# A nanobody against a bacterial DUF6794 protein

A tyrosine projects from a helix at one side of the site studied here, on a bacterial DUF6794 domain-containing protein. The binder is a nanobody, numbered sequentially along its chain rather than by an antibody scheme. All structures and outcomes are computed predictions and may not reflect real binding.

Target sequence: MVDWNYPRTVDQAVERLISDLSLKDRVYVANLAREDLYLIHISLRSHIGQELGLWSGNKDLIESCRVMSGSPELRADQCPAVILEALWKKLRETHTLREVENKGFRQCGQ

Starting nanobody: QVQLQESGGGLVQAGGSLRLSCAASGSTISNRFAGWYRQAPGKQREFVAISNDTLTFYAGSVKGRFTISRDNAKNTVYLQMNSLEPEDTAVYYCNVVIGSTEYWGQGTQVTVSA

Backbone model:
Amino acid sequence: MVDWNYPRTVDQAVERLISDLSLKDRVYVANLAREDLYLIHISLRSHIGQELGLWSGNKDLIESCRVMSGSPELRADQCPAVILEALWKKLRETHTLREVENKGFRQCGQ
Amino acid sequence: QVQLQESGGGLVQAGGSLRLSCAASGSTISNRFAGWYRQAPGKQREFVAISNDTLTFYAGSVKGRFTISRDNAKNTVYLQMNSLEPEDTAVYYCNVVIGSTEYWGQGTQVTVSA
Repeated sequence: MVDWNYPRTVDQAVERLISDLSLKDRVYVANLAREDLYLIHISLRSHIGQELGLWSGNKDLIESCRVMSGSPELRADQCPAVILEALWKKLRETHTLREVENKGFRQCGQ
Repeated sequence: QVQLQESGGGLVQAGGSLRLSCAASGSTISNRFAGWYRQAPGKQREFVAISNDTLTFYAGSVKGRFTISRDNAKNTVYLQMNSLEPEDTAVYYCNVVIGSTEYWGQGTQVTVSA
């Protein structure tokens, strides 16, 4: 059981989750409205918590979630929502890649 | 009103396969997340697999061996479990999220003998 195999920051957690998503899935998530994001969170919180070590003592990731949310008392079971919102925001940035390919050139590589 | 009925559990030898089914009634599962969790004695319930009509996620411990699928016309979600190991022994629960509410089945026992 090795904590260093888990992402230690929200940004690292988001990159891990993105690496498991196909382009079709990334587009699906990027196009969710915020209220749909809440419903997705209910469904995915166990997956996110389990696979990122939140239930297994990943204190660094929990602390990163606390810093990002501004909530110093945030519990481990609340961290999936912070991570999912960060994932959603990140993928909305890359939604521009599809518009560049479809409508012209806007660079969204970074 | 929403009810979930699991079936397909049982005893199987290591290396074998089982297919679990979860029939939903009282609401459609179309466009909704449905999934599978499991709980072994003395352990916390753990995530196994979840999907909606677009996204699919698996626990790392079952990826490549288990496949979630659904038949929206029958309002049913399935878990095909291949290459079963004794560590897969658990009560398996179906879960569906409708609105902001999670619904759970009664569980079905899967036992994998060495």

Each variant mutates the incumbent, the best design so far, and is compared with it.

## CDR2 and the target's Tyr28

Predicted binding by the Thr54Ser, Leu55Met variant trails that of the starting design. Both CDR2 positions still lie against the target's Tyr28, but Met55 lacks the leucine's contact with target Asp25. The binder also loses Asn52's hydrogen bond to Tyr28 and the contacts of Phe47 with target Ser46 and Val97 with target Ile42, suggesting a looser fit overall.

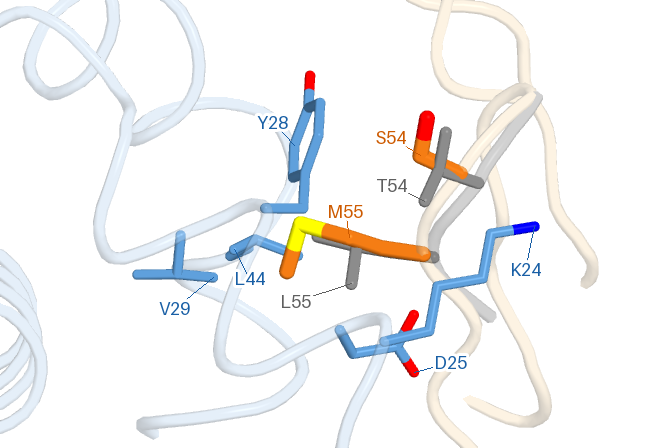
Leu55Met and Thr54Ser near Asp25, Tyr28 and Val29, with old side chains gray, new ones orange and target residues blue. Only one of the repeated predictions is pictured each time, with dashes for its possible hydrogen bonds; some don't hold up in repeat predictions, and the text doesn't count them.

For Asn52Phe with Asp53Arg and Ser100Arg, the prediction is that binding deteriorates. Phe52 replaces a hydrogen bond to the target's Tyr28 with packing, and Arg53 reaches the same ring, while binder residues 54 and 55 leave it and hydrogen-bond to target Asp25. In CDR3, Arg100 rests on the target's Tyr38 and Ile42, which serine only grazes. The CDR2 rearrangement may cost more than these contacts return.

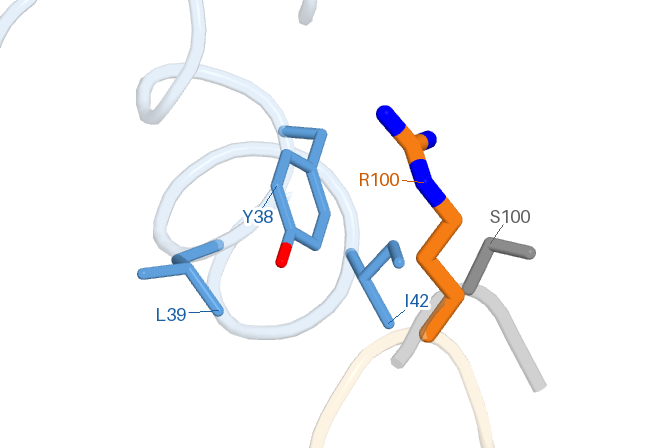
Ser100Arg beside the target's Tyr38, Leu39 and Ile42.

## The surface around the target's Leu44 and His47

Against the incumbent, the Asn52Phe, Thr54Ser, Phe57Leu variant loses heavily on predicted affinity. No reliable complex emerges, so its contacts cannot be read. The starting Phe57 covers the target's Leu21, Leu44 and His47, and shrinking it while altering two contacts with target Tyr28 may remove too much support at once.

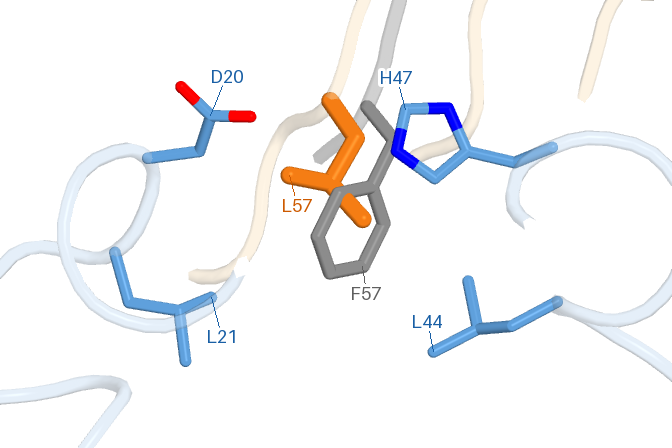
Phe57Leu with the target's Asp20, Leu21, Leu44 and His47.

After Ile50Ala and Ala59Arg, modelled binding deteriorates sharply, and the nanobody's placement becomes uncertain. Ile50 ordinarily rests on the target's Ser43, where alanine could leave a gap. Arginine adds a long, charged chain where Ala59 just brushes the target's Gln50 and Glu51. Either could be responsible.

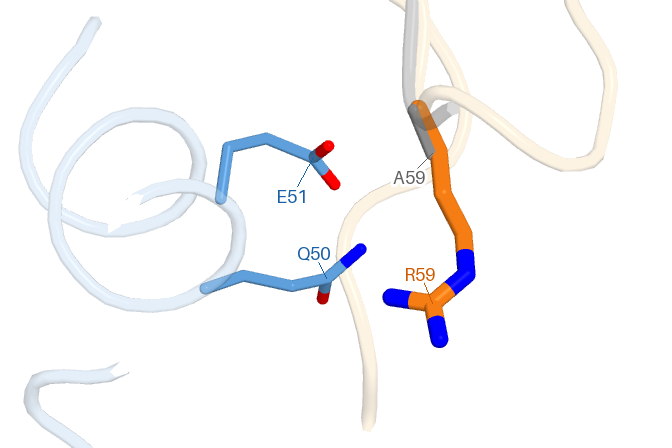
Ala59Arg near the target's Gln50 and Glu51, with the variant laid onto the earlier design's pose.

Phe57His with Ser100Asn is a large predicted loss for binding, leaving no dependable arrangement of the two chains. The binder's Ser100 has little contact to lose. Histidine at 57 is the likelier cause, since it offers a polar ring to the target's nonpolar Leu21 and Leu44, but this pair does not separate the effects.

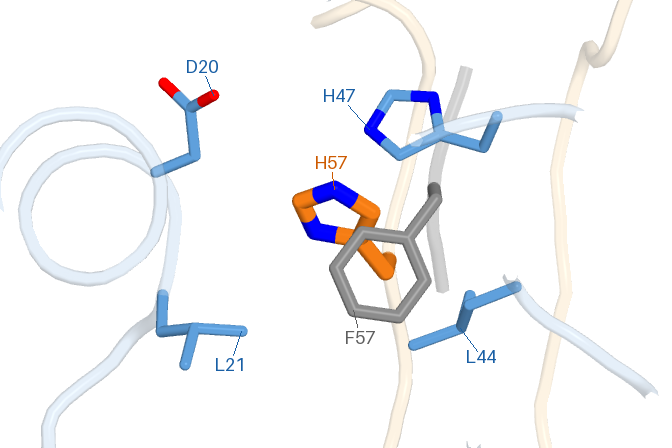
Phe57His facing the target's Leu21, Leu44 and His47.

Relative to the incumbent, Phe57Lys alone greatly weakens the computed association. The binding geometry is unresolved, but the single mutation shows that this position matters. Trading an aromatic ring for a flexible, charged chain probably suits the target's two leucines poorly, even with its Asp20 nearby.

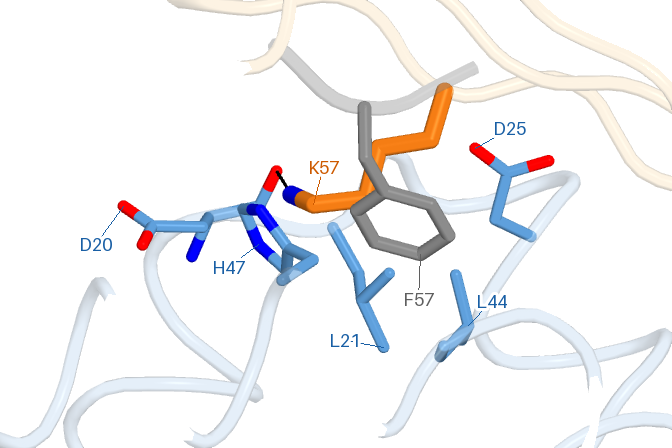
Phe57Lys among the target's Asp20, Leu21, Asp25, Leu44 and His47.

Predicted binding by the Asn52Gln, Phe57Ile variant falls far behind the incumbent's, again without a credible complex. Glutamine lengthens the side chain that hydrogen-bonds to the target's Tyr28. Isoleucine keeps position 57 nonpolar, but is shorter and branches near the backbone, so either substitution could spoil the fit.

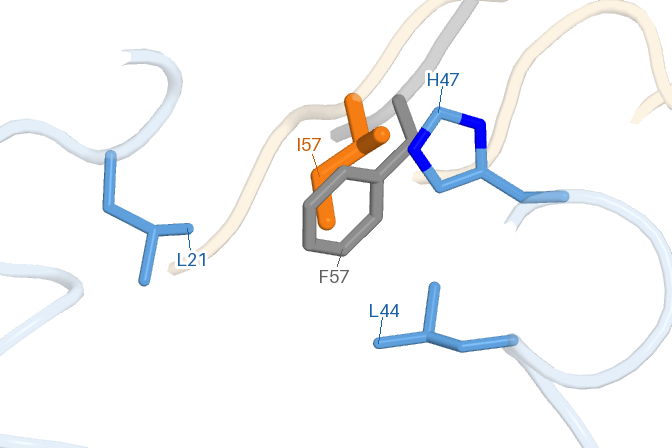
Phe57Ile beside the target's Leu21, Leu44 and His47.

The forecast for Ile50Tyr with Asn52Thr is that binding deteriorates severely. With no trustworthy placement to inspect, the explanation rests on the old contacts. Tyrosine may be too bulky where Ile50 meets the target's Ser43, and threonine may be too short to keep the bond to target Tyr28.

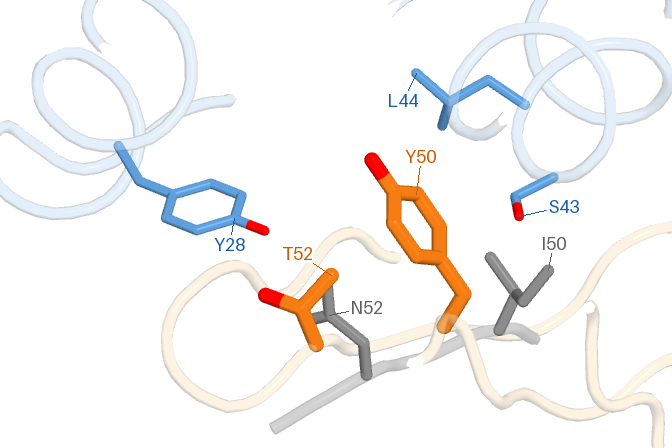
Ile50Tyr and Asn52Thr with the target's Tyr28, Ser43 and Leu44.

Against the incumbent, Ala59Tyr loses badly on computed affinity and yields no settled complex. Alanine scarcely meets the target, yet its neighbors in the binder, Phe47 and Gly60, make backbone hydrogen bonds to the target's Gln50 and Glu51. A large ring could obstruct that close approach, as arginine may have done earlier.

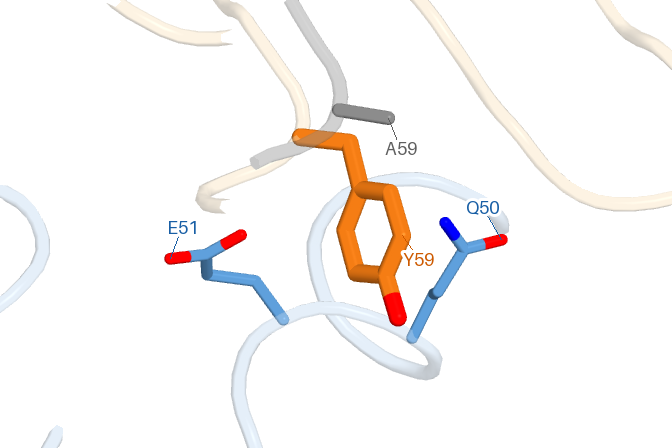
Ala59Tyr next to the target's Gln50 and Glu51.

With Phe57His and Tyr58His, modelled binding deteriorates greatly and the docking is indeterminate. The binder's Tyr58 only skims the target's His47, although it may help support its own strand. This variant again puts a polar ring where phenylalanine covers the target's leucines, which may be the common problem.

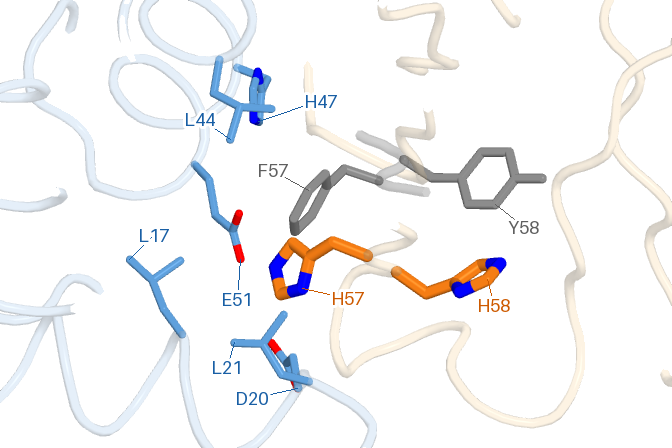
Phe57His and Tyr58His near the target's Leu21, Leu44, His47 and Glu51.

The combination Phe33Trp, Asn52Asp and Phe57Tyr is a major predicted loss for binding. It enlarges the CDR1 ring resting on the target's Ile40 and Ser43, puts a charge beside target Tyr28 and adds a hydroxyl near target Leu21 and Leu44. No reliable structure distinguishes these effects, and the starting design remains the incumbent.

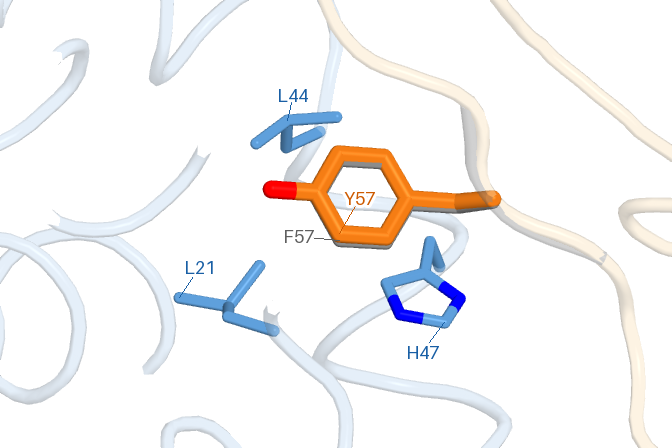
Phe57Tyr by the target's Leu21, Leu44 and His47, with the variant laid onto the earlier design's pose.

## The CDR2 tip and CDR3

Relative to the incumbent, Thr54Ser, Leu55Met and Ser100Arg together strengthen the predicted association, and all three are carried forward. Ser54 withdraws from the target's Tyr28, Met55 lies on its Asp25 and Tyr28, and the binder's Phe33 loses target Ile40. Arg100 extends across the target's Tyr38 and Ile42. Because the same two CDR2 mutations fare worse without it, Ser100Arg makes the difference in this background, probably by laying its long chain over a surface that serine hardly reaches. Its earlier appearance in a losing variant shows that the accompanying mutations matter.

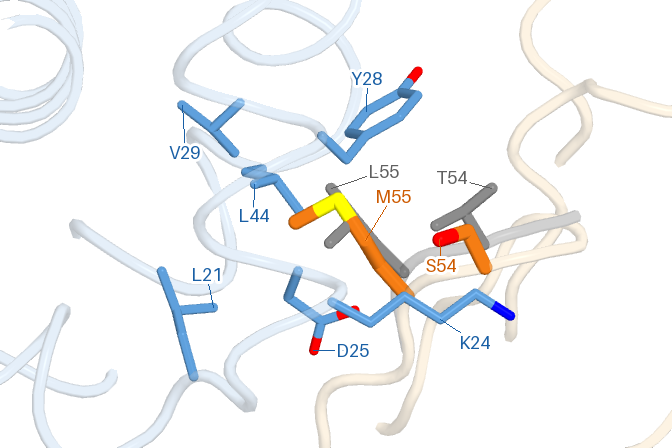
Leu55Met and Thr54Ser near the target's Lys24, Asp25, Tyr28 and Val29.

Predicted binding by the Asn52Phe, Thr56Arg variant surpasses that of the incumbent, which it replaces. In this background Asn52 only grazes the target's Tyr28, so phenylalanine gains ring-to-ring packing with no hydrogen bond to sacrifice. The binder's Asp53 forms a salt bridge with target Lys24, Met55 reaches target Leu21, and Phe33 regains target Ile40. Position 56 makes no lasting contact before or after, though an indirect contribution cannot be excluded.

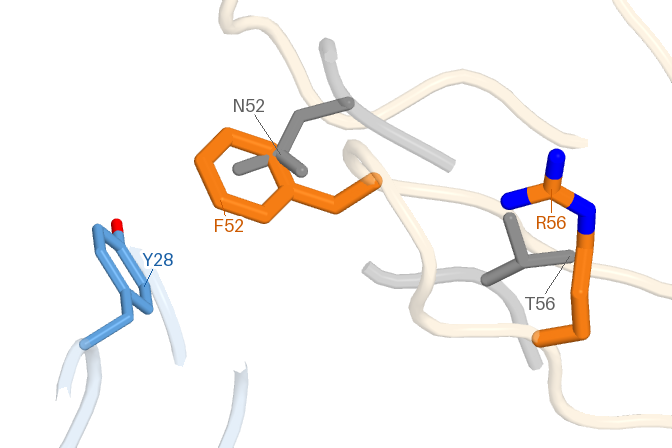
Asn52Phe and Thr56Arg with the target's Tyr28.

## Binder position 57 opposite the target's His47

For Phe57His on its own, the prediction is that binding deteriorates sharply. The incumbent's phenylalanine touches the target's Asp20, Leu21, Leu44 and His47, whereas histidine keeps only Asp20 and His47. The binder's Ile50 picks up Leu44, but Ser54 loses a hydrogen bond to target Asp25 and Val97 loses target Ser43. The result fits a preference for a nonpolar side chain here.

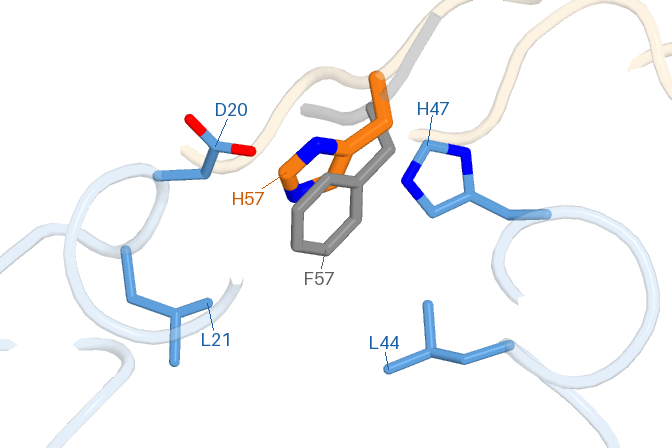
Phe57His among the target's Asp20, Leu21, Leu44 and His47.

Against the incumbent, Phe57Leu wins on predicted affinity and is kept. Like histidine, leucine touches only the target's Asp20 and His47 while the binder's Ile50 takes up Leu44, but the contacts of Ser54 and Val97 survive. Leucine is probably easier than histidine to bury beside this nonpolar patch, although the contacts do not explain why it beats phenylalanine. The same mutation belongs to an earlier variant that does very poorly without Met55, Arg56 and Arg100, so its benefit may depend on that support.

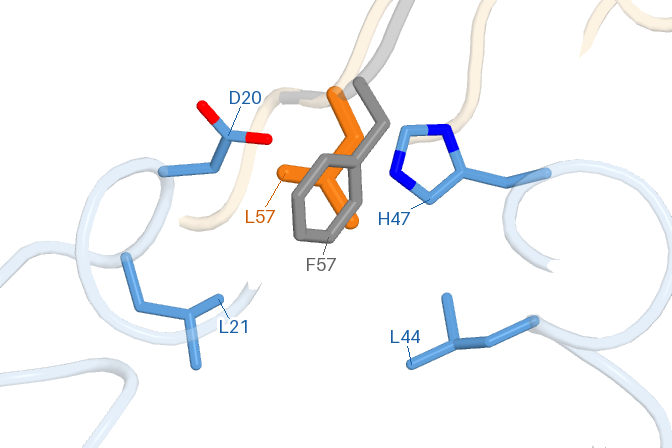
Phe57Leu among the target's Asp20, Leu21, Leu44 and His47.

## The CDR loops between the target's Lys24 and Ser43

After Asp53Glu, Met55Leu and Arg100Lys, modelled binding deteriorates greatly. Glu53 preserves the salt bridge to the target's Lys24, and binder Ser54 gains a hydrogen bond to target Ser22. However, Leu55 keeps only its backbone bond to target Asp25, losing methionine's packing there and on Leu21, while Lys100 touches target Tyr38 but not Ile42. These conservative swaps retain charge yet shed packing, which may account for the loss.

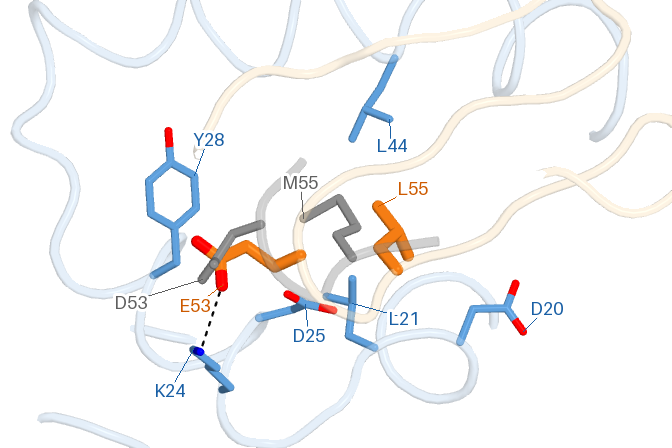
Met55Leu and Asp53Glu near the target's Leu21, Lys24, Asp25 and Tyr28.

Leu57Tyr with Val97Asn is a predicted loss for binding. Tyr57 spreads over the target's Leu17, Asp20, Leu21, Leu44 and His47 and hydrogen-bonds to the Leu17 backbone, while binder Ile50 loses Leu44. In CDR3, Asn97 exchanges valine's packing on the target's Ile42 and Ser43 for a hydrogen bond to Ser43, and Arg100 also loses Ile42. Uncovering that isoleucine may outweigh the added contacts, though neither mutation is tested alone.

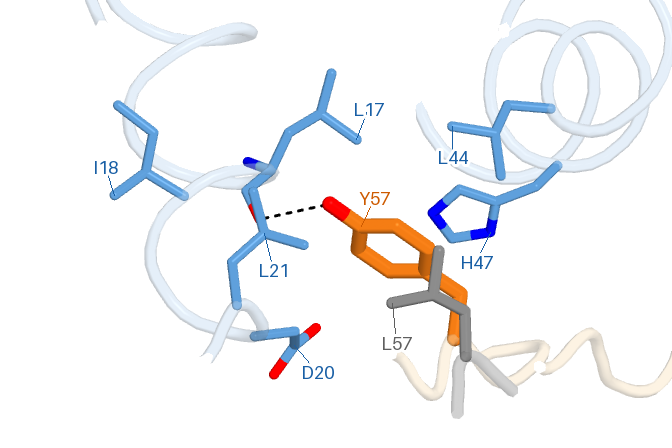
Leu57Tyr with the target's Leu17, Asp20, Leu21, Leu44 and His47.

Relative to the incumbent, Phe33Leu with Gly99Phe greatly weakens the computed association, and no convincing complex forms. The binder's Phe33 spans the target's Ile40, Ser43 and Leu44, a stretch that leucine may underfill. Gly99 passes lightly over the target's Tyr38, Leu39 and Ile42, where a ring could clash or reshape CDR3.

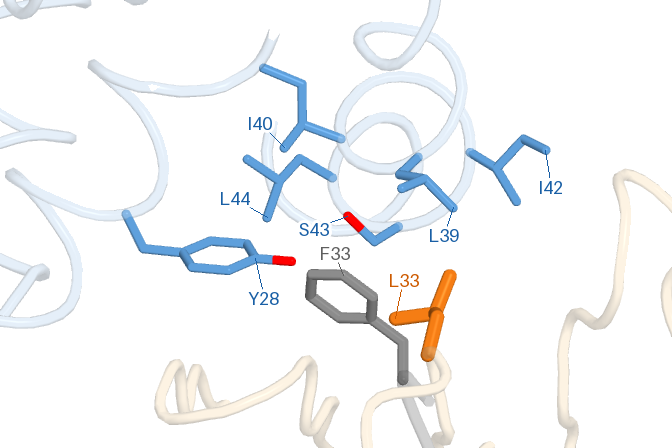
Phe33Leu facing the target's Ile40, Ser43 and Leu44.

Predicted binding by the Ala59Tyr, Val97Glu, Gly99Phe variant trails the incumbent's by a wide margin, with its position on the target undetermined. Ala59Tyr is already damaging alone in the starting design. Glu97 additionally puts a charge where valine meets the target's Ile42 and Ser43, and Phe99 again adds bulk to CDR3.

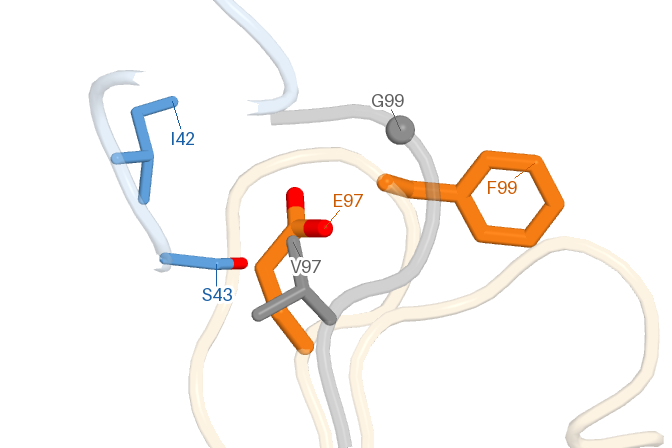
Val97Glu and Gly99Phe beside the target's Ile42 and Ser43.

## What the target asks of a binder

The best design carries Asn52Phe, Thr54Ser, Leu55Met, Thr56Arg, Phe57Leu and Ser100Arg. It has a confidently modelled interface and is predicted to bind far better than the start.

Final nanobody: QVQLQESGGGLVQAGGSLRLSCAASGSTISNRFAGWYRQAPGKQREFVAISFDSMRLYAGSVKGRFTISRDNAKNTVYLQMNSLEPEDTAVYYCNVVIGRTEYWGQGTQVTVSA

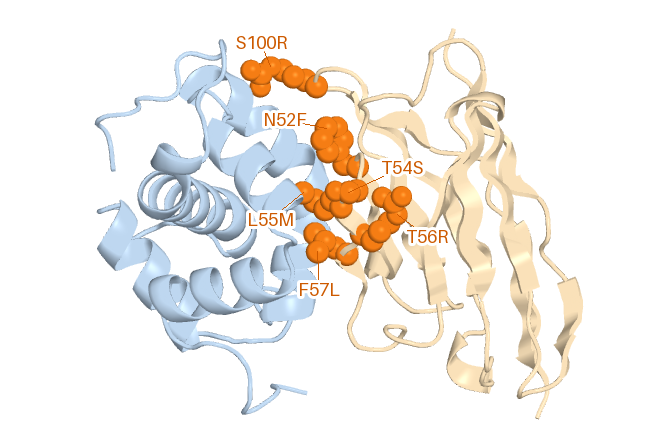
The whole final complex, with the target pale blue, the binder pale orange and side chains that differ from the start as orange spheres.

The predictions favor broad packing along the target's helix from Tyr38 to His47. The binder's Phe33 and Ile50 cover Ser43 and Leu44, Val97 and the long chain of Arg100 cover Ile42, and framework Tyr37 and Phe47 meet Ser46. Binder position 57, opposite target His47, is best kept nonpolar, with leucine preferred in the final setting. In the same setting, an aromatic ring at 52 suits the target's Tyr28, and methionine at 55 reaches its Leu21 and Asp25.

Polar contacts surround this packing. The binder's Asp53, Lys63 and Glu102 pair with the target's Lys24, Asp20 and Arg45, respectively. Binder Ser54 and the Met55 backbone hydrogen-bond to target Asp25, and the backbones of Phe47 and Gly60 bond to target Gln50 and Glu51.

The clearest predicted penalties come from histidine or lysine at binder position 57 and tyrosine at 59. Evidence from combined mutations also argues, less firmly, against polar residues at 97, bulk at 99 and size changes at 33 or 50. Several retained mutations also occur in losing variants, so the predictions favor them as a set.